Mutating a nanobody against a Neobacillus carboxymuconolactone decarboxylase family protein

Our starting design was a nanobody that sat mainly against helices near the N-terminus of a carboxymuconolactone decarboxylase family protein from Neobacillus. Every structure and outcome here was computed, and none was measured.

Target sequence: METRYERGLKLLAEVVGLPAHRTKAKLDSFAPEAGIFLAEYFGDFYSRPQLDLKTREMVTLTALAATGKLPQLKVHLQAALNTGCTAEEIKEIMMQLILYTGFPTALNALDTVHEFFNEKENE

Starting nanobody: EVQLVESGGGLVQPGGSLRLSCAASGVNLDFVNMGWFRQAPGKGREFVATHYRIGDDGRTNYADSVKGRFTISRDNAGNSVYLQMNSLRAEDTAVYYCLFYGVDLGPKPDLKDYWGQGTQVTVSS

Predicted complex (target, then binder):
């Protein structure tokens, strides 16, 4: 009865919140199939029970930081907070990246975390 | 049509308390999260508090500047959100906006967010 799209919408709202609403509205106005894919694919993975939502967001932060996808990293910093990560845990994730990605990648991620918390304070 | 009506604002002395209410009508959202933002004169809109629906439980999140002083709550019917504001300070002076957001499961399912018109809170001697 629930479609993949409806499941994805619920998980986007639950996990990501307002940033997902803004992202999907933009996609719907310009590339509506991408908006459908965003919801369907997000739900396809985040509905899997093997990892809880907090753990899933910690993995997501690591992947986005390690691959330099900084705009998407910023979106998922909000999702990490929503699922129960603390600011200290988020910083620790980026610190651990030094070991496996090198210092410049980890610094870019830390800068993005710093910007996120400053913008949240002034949003 | 969805309408959000804030109430409970006003003038209060430092250290005082106010309770803001936001009543929604026409809401047809299946997965509703609720929140409060505020905007002081000449400044941008600032996050205050949210009540998230995550899993079967609710979760609250607060701006650091209001933690321990403000409490967000919602009624069980899901049509109202409240903000209890204690130990008010001059820097809490702002227009307070409520926010409802979630999933509209109508004929064209989508993410929706709705903002109220705002209620003024003024903290002064």
């Amino acid at each position: 009865m629930e479609t993949r799209y409806e499941r994805g919408l619920k998980l986007l709202a639950e996990v990501v919140g307002l940033p997902a609403h803004r992202t999907k509205a933009k996609l719907d106005s310009f590339a509506p199939e991408a908006g459908i894919f965003l919801a369907e694919y997000f739900g396809d993975f985040y509905s899997r029970p093997q990892l809880d939502l907090k753990t899933r967001e910690m993995v997501t932060l690591t992947a986005l930081a390690a691959t330099g996808k900084l705009p998407q990293l910023k979106v998922h910093l909000q999702a990490a907070l929503n699922t129960g990560c603390t600011a200290e845990e988020i910083k620790e994730i980026m610190m651990q990246l030094i070991l496996y990605t090198g210092f410049p990648t980890a610094l870019n991620a830390l800068d993005t975390v710093h910007e996120f918390f400053n913008e949240k304070e002034n949003e | 049509e969805v309408q959000l009506v804030e109430s409970g604002g006003g003038l209060v002395q430092p250290g005082g308390s106010l309770r803001l209410s936001c009543a929604a009508s026409g809401v047809n959202l299946d997965f509703v999260n609720m929140g409060w933002f505020r905007q002081a004169p000449g400044k941008g809109r600032e996050f205050v508090a949210t009540h998230y629906r995550i899993g079967d439980d609710g979760r609250t999140n607060y701006a650091d500047s209001v933690k321990g002083r403000f409490t967000i709550s919602r009624d069980n019917a899901g049509n109202s959100v409240y903000l209890q504001m204690n130990s008010l300070r001059a820097e809490d002076t702002a227009v307070y906006y409520c926010l409802f957001y979630g999933v509209d499961l109508g004929p064209k399912p989508d993410l929706k967010d709705y903002w109220g018109q705002g209620t003024q809170v003024t903290v002064s001697s």

Numbering runs sequentially along each chain, not by an antibody scheme. The nanobody's CDR3 loop lay along the target from Tyr5 to Lys24. In CDR1, Asp30 formed a salt bridge with target Lys10, while CDR2 reached target Glu14, Asn82 and Thr83. Each design was made from, and compared with, the best so far, which we call the reference. Mutations always refer to the nanobody.

Design 1. F31G, Y101F, L105T and L111M together were expected to reduce affinity sharply. Phe31 in CDR1 had covered target Ala13 and Glu14. In CDR3, Tyr101 had met target Gly17, Leu18 and His21, Leu105 had met Glu6, and Leu111 had lain among Leu9, Ala20, His21 and Lys24. The variant could not be placed reliably, leaving the cause open.

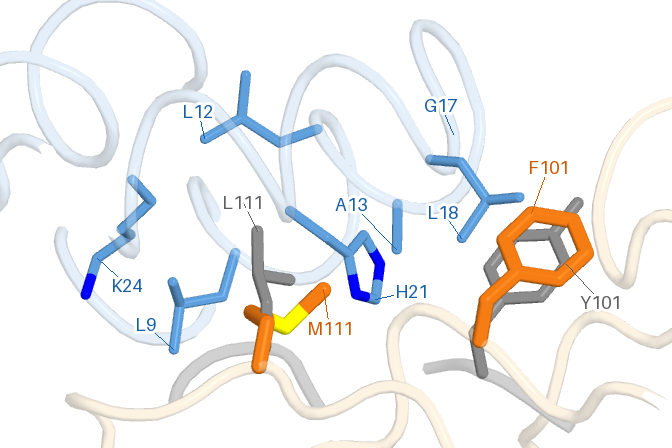
L111M and Y101F laid onto the earlier pose near target Leu9, Leu18 and His21, with old side chains gray, new ones orange and target residues blue. In every panel, a dashed line is a polar contact in that particular model; the text counts only contacts that most of the models share.

Design 2. D110N, in CDR3, was predicted to be tolerated, with little change, and the reference stayed. Asp110 had formed a salt bridge with target Lys24 but sat near the like-charged Asp28. Neutral asparagine hydrogen-bonded to both, so the lost attraction and the relieved repulsion may have roughly cancelled.

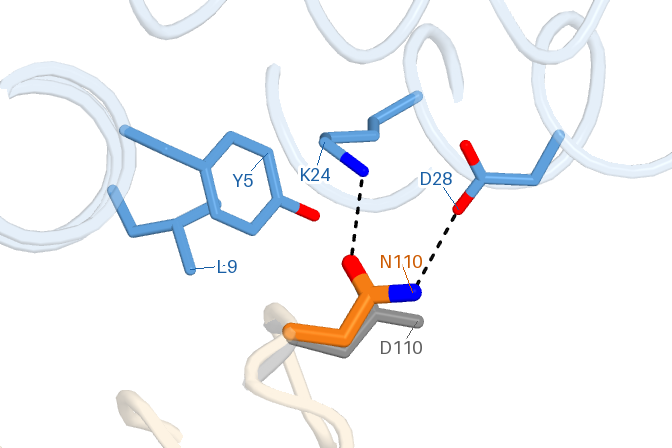
D110N with target Lys24 and Asp28.

Design 3. With Y52Q, I54K, P109R and D113Y, predicted affinity fell steeply. In CDR2, Tyr52 and Ile54 had both leaned on target Asn82. In CDR3, Pro109 had held target Tyr5 and Glu6, and Asp113 had touched Leu18. No dependable complex emerged, so we could not single out a mutation.

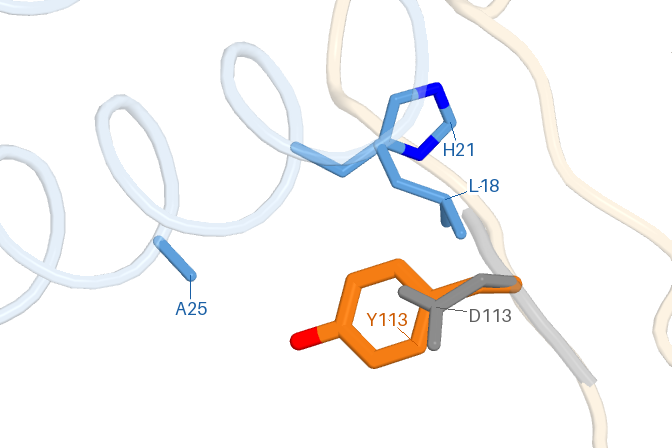
D113Y laid onto the earlier pose, with target Leu18 and His21.

Design 4. N33F, D110E, L111A and K112Y were predicted to be very damaging as a set. Asn33 in CDR1 had only grazed target Ala13, while the three CDR3 residues had engaged the stretch around His21 and Lys24. Alanine would cover much less of that surface than leucine, but with the binding mode uncertain, this was only one possible cause.

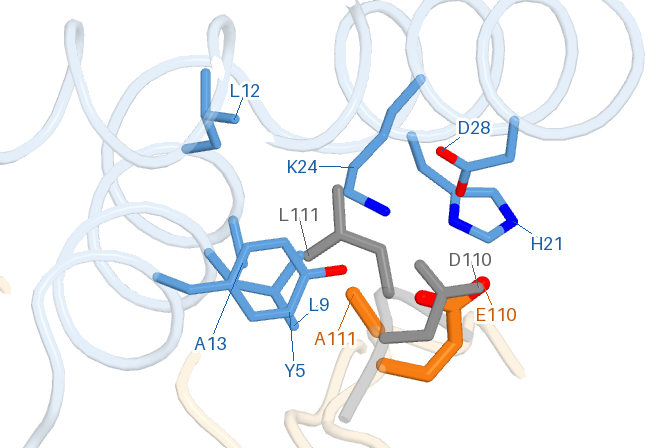
L111A and D110E with target Leu9, His21, Lys24 and Asp28.

Design 5. N33I, G58E, L105Y and D110N were expected to enhance affinity, and this design became the reference. Ile33 brought a hydrophobic side chain to target Leu18, Tyr105 kept the contact with Glu6, and Asn110 again bonded to Lys24 and Asp28. Glu58 in CDR2, like the glycine before it, made no lasting contact. Elsewhere, nanobody Val32 settled against target Ala13 and Glu14, and nanobody Arg59 bonded to the target's Asn82 backbone, although a few CDR3 contacts were lost. D110N alone had changed little, so the gain probably involved the other mutations.

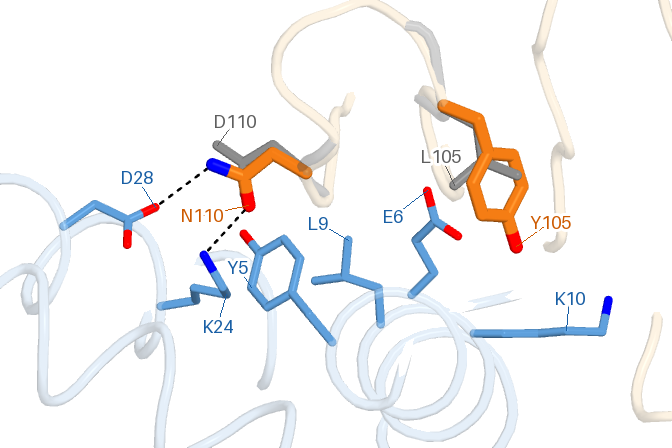
D110N and L105Y with target Glu6, Lys24 and Asp28.

Design 6. Predicted affinity rose with D113E, which was carried forward. In the reference, Asp113 had touched and hydrogen-bonded to target His21. Glutamate kept those interactions and also reached Leu18. Its extra methylene presumably added nonpolar contact without giving up the carboxylate.

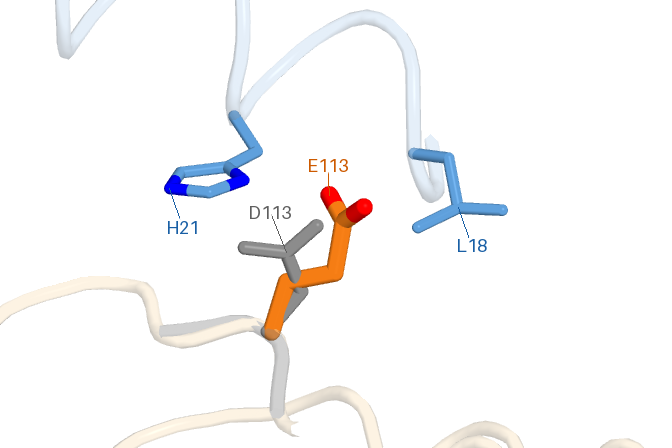
D113E with target Leu18 and His21.

Design 7. N110G was computed to be unfavorable. Glycine had no side chain to bond with target Lys24 and Asp28, and it merely brushed Leu9. Neighboring Pro109 also lost its backbone hydrogen bond to target Tyr5, suggesting that Asn110 helped to hold this part of the loop in place.

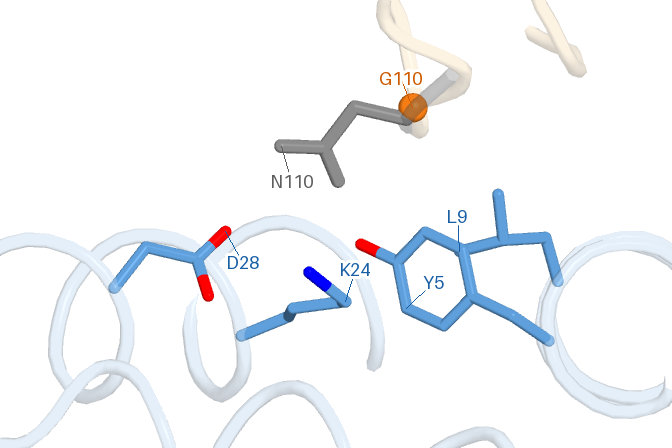
N110G with target Tyr5, Leu9, Lys24 and Asp28.

Design 8. Y52F, E58G, Y105L and N110S were expected to hurt badly. Without the hydroxyl, Phe52 still touched target Asn82 but lost the hydrogen bonds to it and to the Glu14 backbone. Gly58 made no steady contact, and Leu105 met target Glu6 and Lys10. Serine, shorter than asparagine, did not bond to target Lys24 or Asp28. The nanobody's Asp30 salt bridge and Pro109 hydrogen bond went too. The loss at position 110 echoed the glycine design, though it was not isolated here.

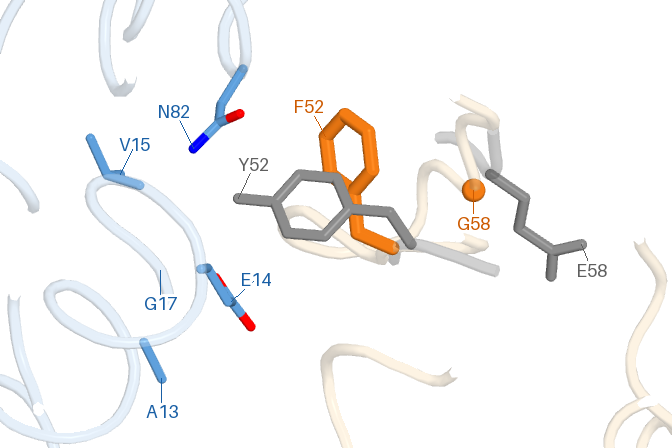
Y52F and E58G with target Glu14 and Asn82.

Design 9. E113H brought a large drop in predicted affinity. Histidine still hydrogen-bonded to target His21 but no longer nestled against it or Leu18, and nanobody Ile54 lost touch with target Val15. A hydrogen bond alone was apparently not enough, and glutamate's charge or flexible reach may have mattered.

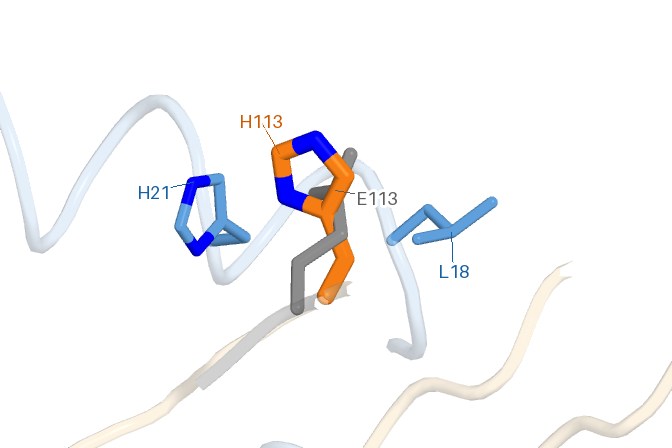
E113H with target Leu18 and His21.

Design 10. N110Y was computed to be strongly unfavorable. Tyrosine gave up the bonds to target Lys24 and Asp28 for a faint touch on Leu9. The backbone hydrogen bonds from nanobody Gly55 to target Glu14 and from Pro109 to target Tyr5 also disappeared. The bulky ring probably fitted poorly where a compact polar group had served.

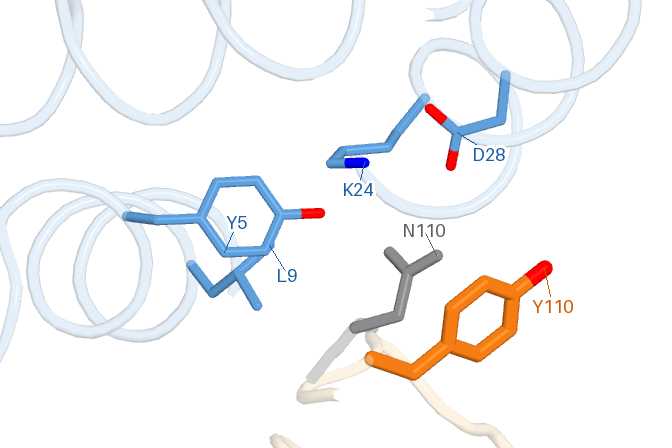
N110Y with target Tyr5, Leu9, Lys24 and Asp28.

Design 11. V103L, in CDR3, was expected to reduce affinity. Valine had rested on target Leu9, and leucine extended to Lys10 as well. However, nanobody Asp30 lost its salt bridge with that lysine, and Leu111 lost contact with target Lys24. The larger side chain may have crowded out more useful interactions.

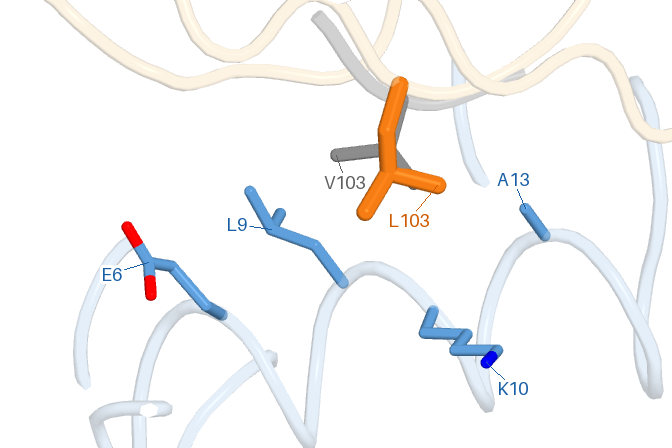
V103L with target Leu9 and Lys10.

Design 12. Predicted affinity fell a long way with R59T, Y101T, Y105R and L111M. Arg59 and Tyr101 had bonded to the target backbone at Asn82 and Gly17, respectively, and Tyr105 had met Glu6. Tyr101 and Leu111 had also covered much of the surface around target Ala13 and His21. Threonine would offer less reach and bulk, but there was no trustworthy pose in which to check this.

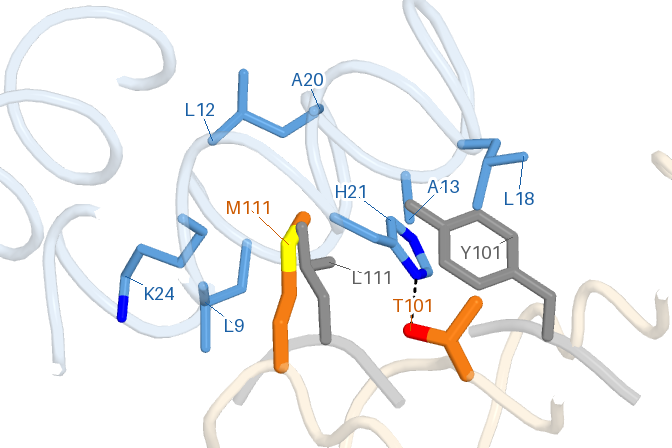
L111M and Y101T with target Leu9, Ala13, Leu18 and His21.

Design 13. Y52F, G55Y, P109F and N110D were predicted to be highly damaging. Phe52 again lacked tyrosine's hydrogen bonds. Tyr55 touched target Leu53 but lost the backbone bond to Glu14, and Phe109 touched Glu6 and Leu9 but lost the one to Tyr5. Asp110 restored both the attraction to target Lys24 and the repulsion from Asp28. Nanobody Asp30 and Tyr105 lost their contacts as well. Since aspartate and asparagine had been comparable earlier, the other mutations seemed likelier causes.

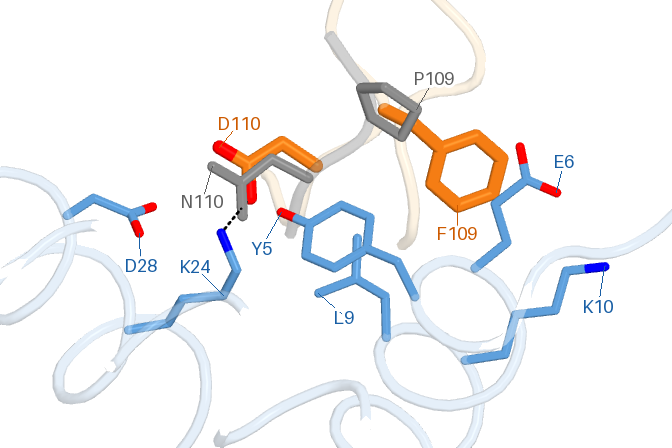
N110D and P109F with target Tyr5, Glu6, Lys24 and Asp28.

Design 14. N28T, V32A, Y52Q and N110S were expected to reduce affinity greatly. Asn28 in CDR1 had made no lasting contact, but Val32 had lain against target Ala13 and Glu14, and both Tyr52 and Asn110 had made hydrogen bonds. The variant's position on the target was unresolved, so the contacts offered no explanation.

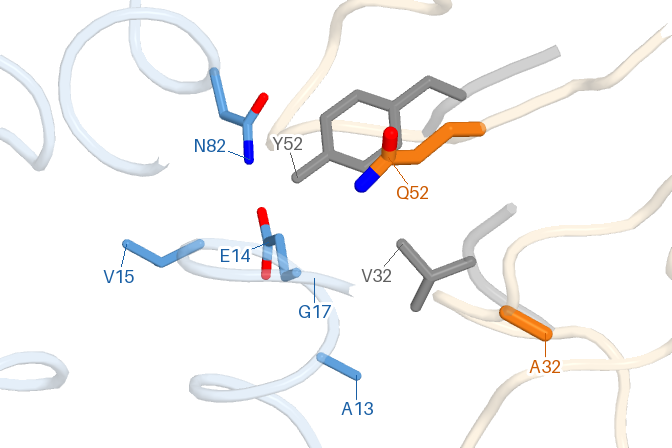
Y52Q and V32A with target Ala13, Glu14 and Asn82.

Design 15. Y52T was predicted to be advantageous and became the reference. Tyr52 had hydrogen-bonded to target Asn82 and the Glu14 backbone, whereas threonine made no steady target contact. Its neighbors gained instead: Arg53 formed a salt bridge with target Glu14, and Ile54 met Asn82 while leaving Val15. The smaller residue may have let CDR2 settle differently. This also cautioned against blaming the earlier Y52F and Y52Q designs on lost tyrosine bonds.

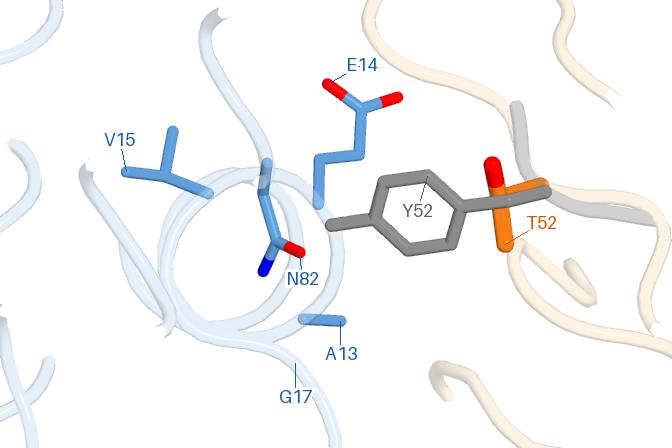
Y52T with target Glu14, Val15 and Asn82.

Design 16. E113F was expected to hurt severely. In this reference, Glu113 had formed a salt bridge with target Arg22 in addition to its hydrogen bond with His21. Phenylalanine kept the contact with Leu18 and His21 but could make neither polar interaction. Together with the histidine result, this suggested that the site preferred a carboxylate to a ring.

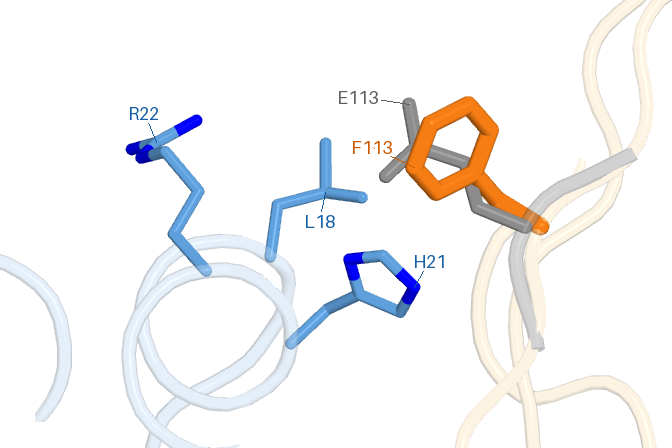
E113F with target Leu18, His21 and Arg22.

The best overall was design 15, carrying N33I, Y52T, G58E, L105Y, D110N and D113E. Its predicted affinity was far above that of the start, and its interface was modelled with confidence.

Final nanobody: EVQLVESGGGLVQPGGSLRLSCAASGVNLDFVIMGWFRQAPGKGREFVATHTRIGDDERTNYADSVKGRFTISRDNAGNSVYLQMNSLRAEDTAVYYCLFYGVDYGPKPNLKEYWGQGTQVTVSS

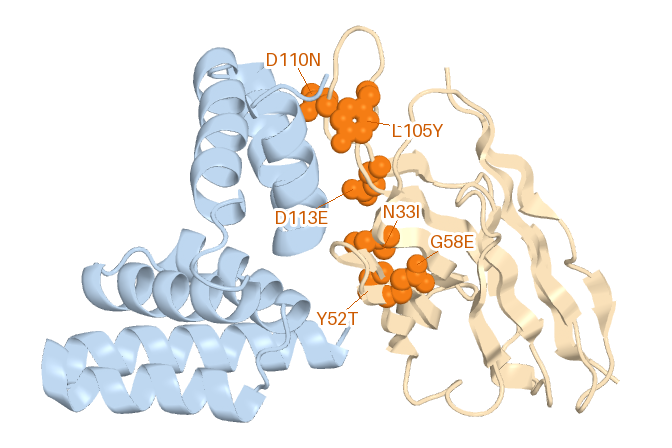
The whole final complex, with the target pale blue, the nanobody pale orange and side chains that differ from the start as orange spheres.

So what did this target want? The predictions favored a nonpolar center, with nanobody Tyr101 and Leu111 covering the surface around target Leu9, Ala13, Leu18 and His21, and Val32 beside Ala13 and Glu14. Pro109 and Gly55 supplied backbone hydrogen bonds. These positions were changed only in combinations, so their individual importance remained an inference.

Single mutations gave clearer guidance. The predictions favored glutamate at 113, facing target His21 and Arg22, and asparagine or aspartate at 110, facing Lys24 and Asp28. They preferred valine to leucine at 103, where nanobody Asp30 kept its salt bridge to target Lys10, and threonine to tyrosine at 52, where nanobody Arg53 gained one to target Glu14. They argued against rings at 110 or 113, glycine at 110, and extra bulk that cost a neighbor its polar contact.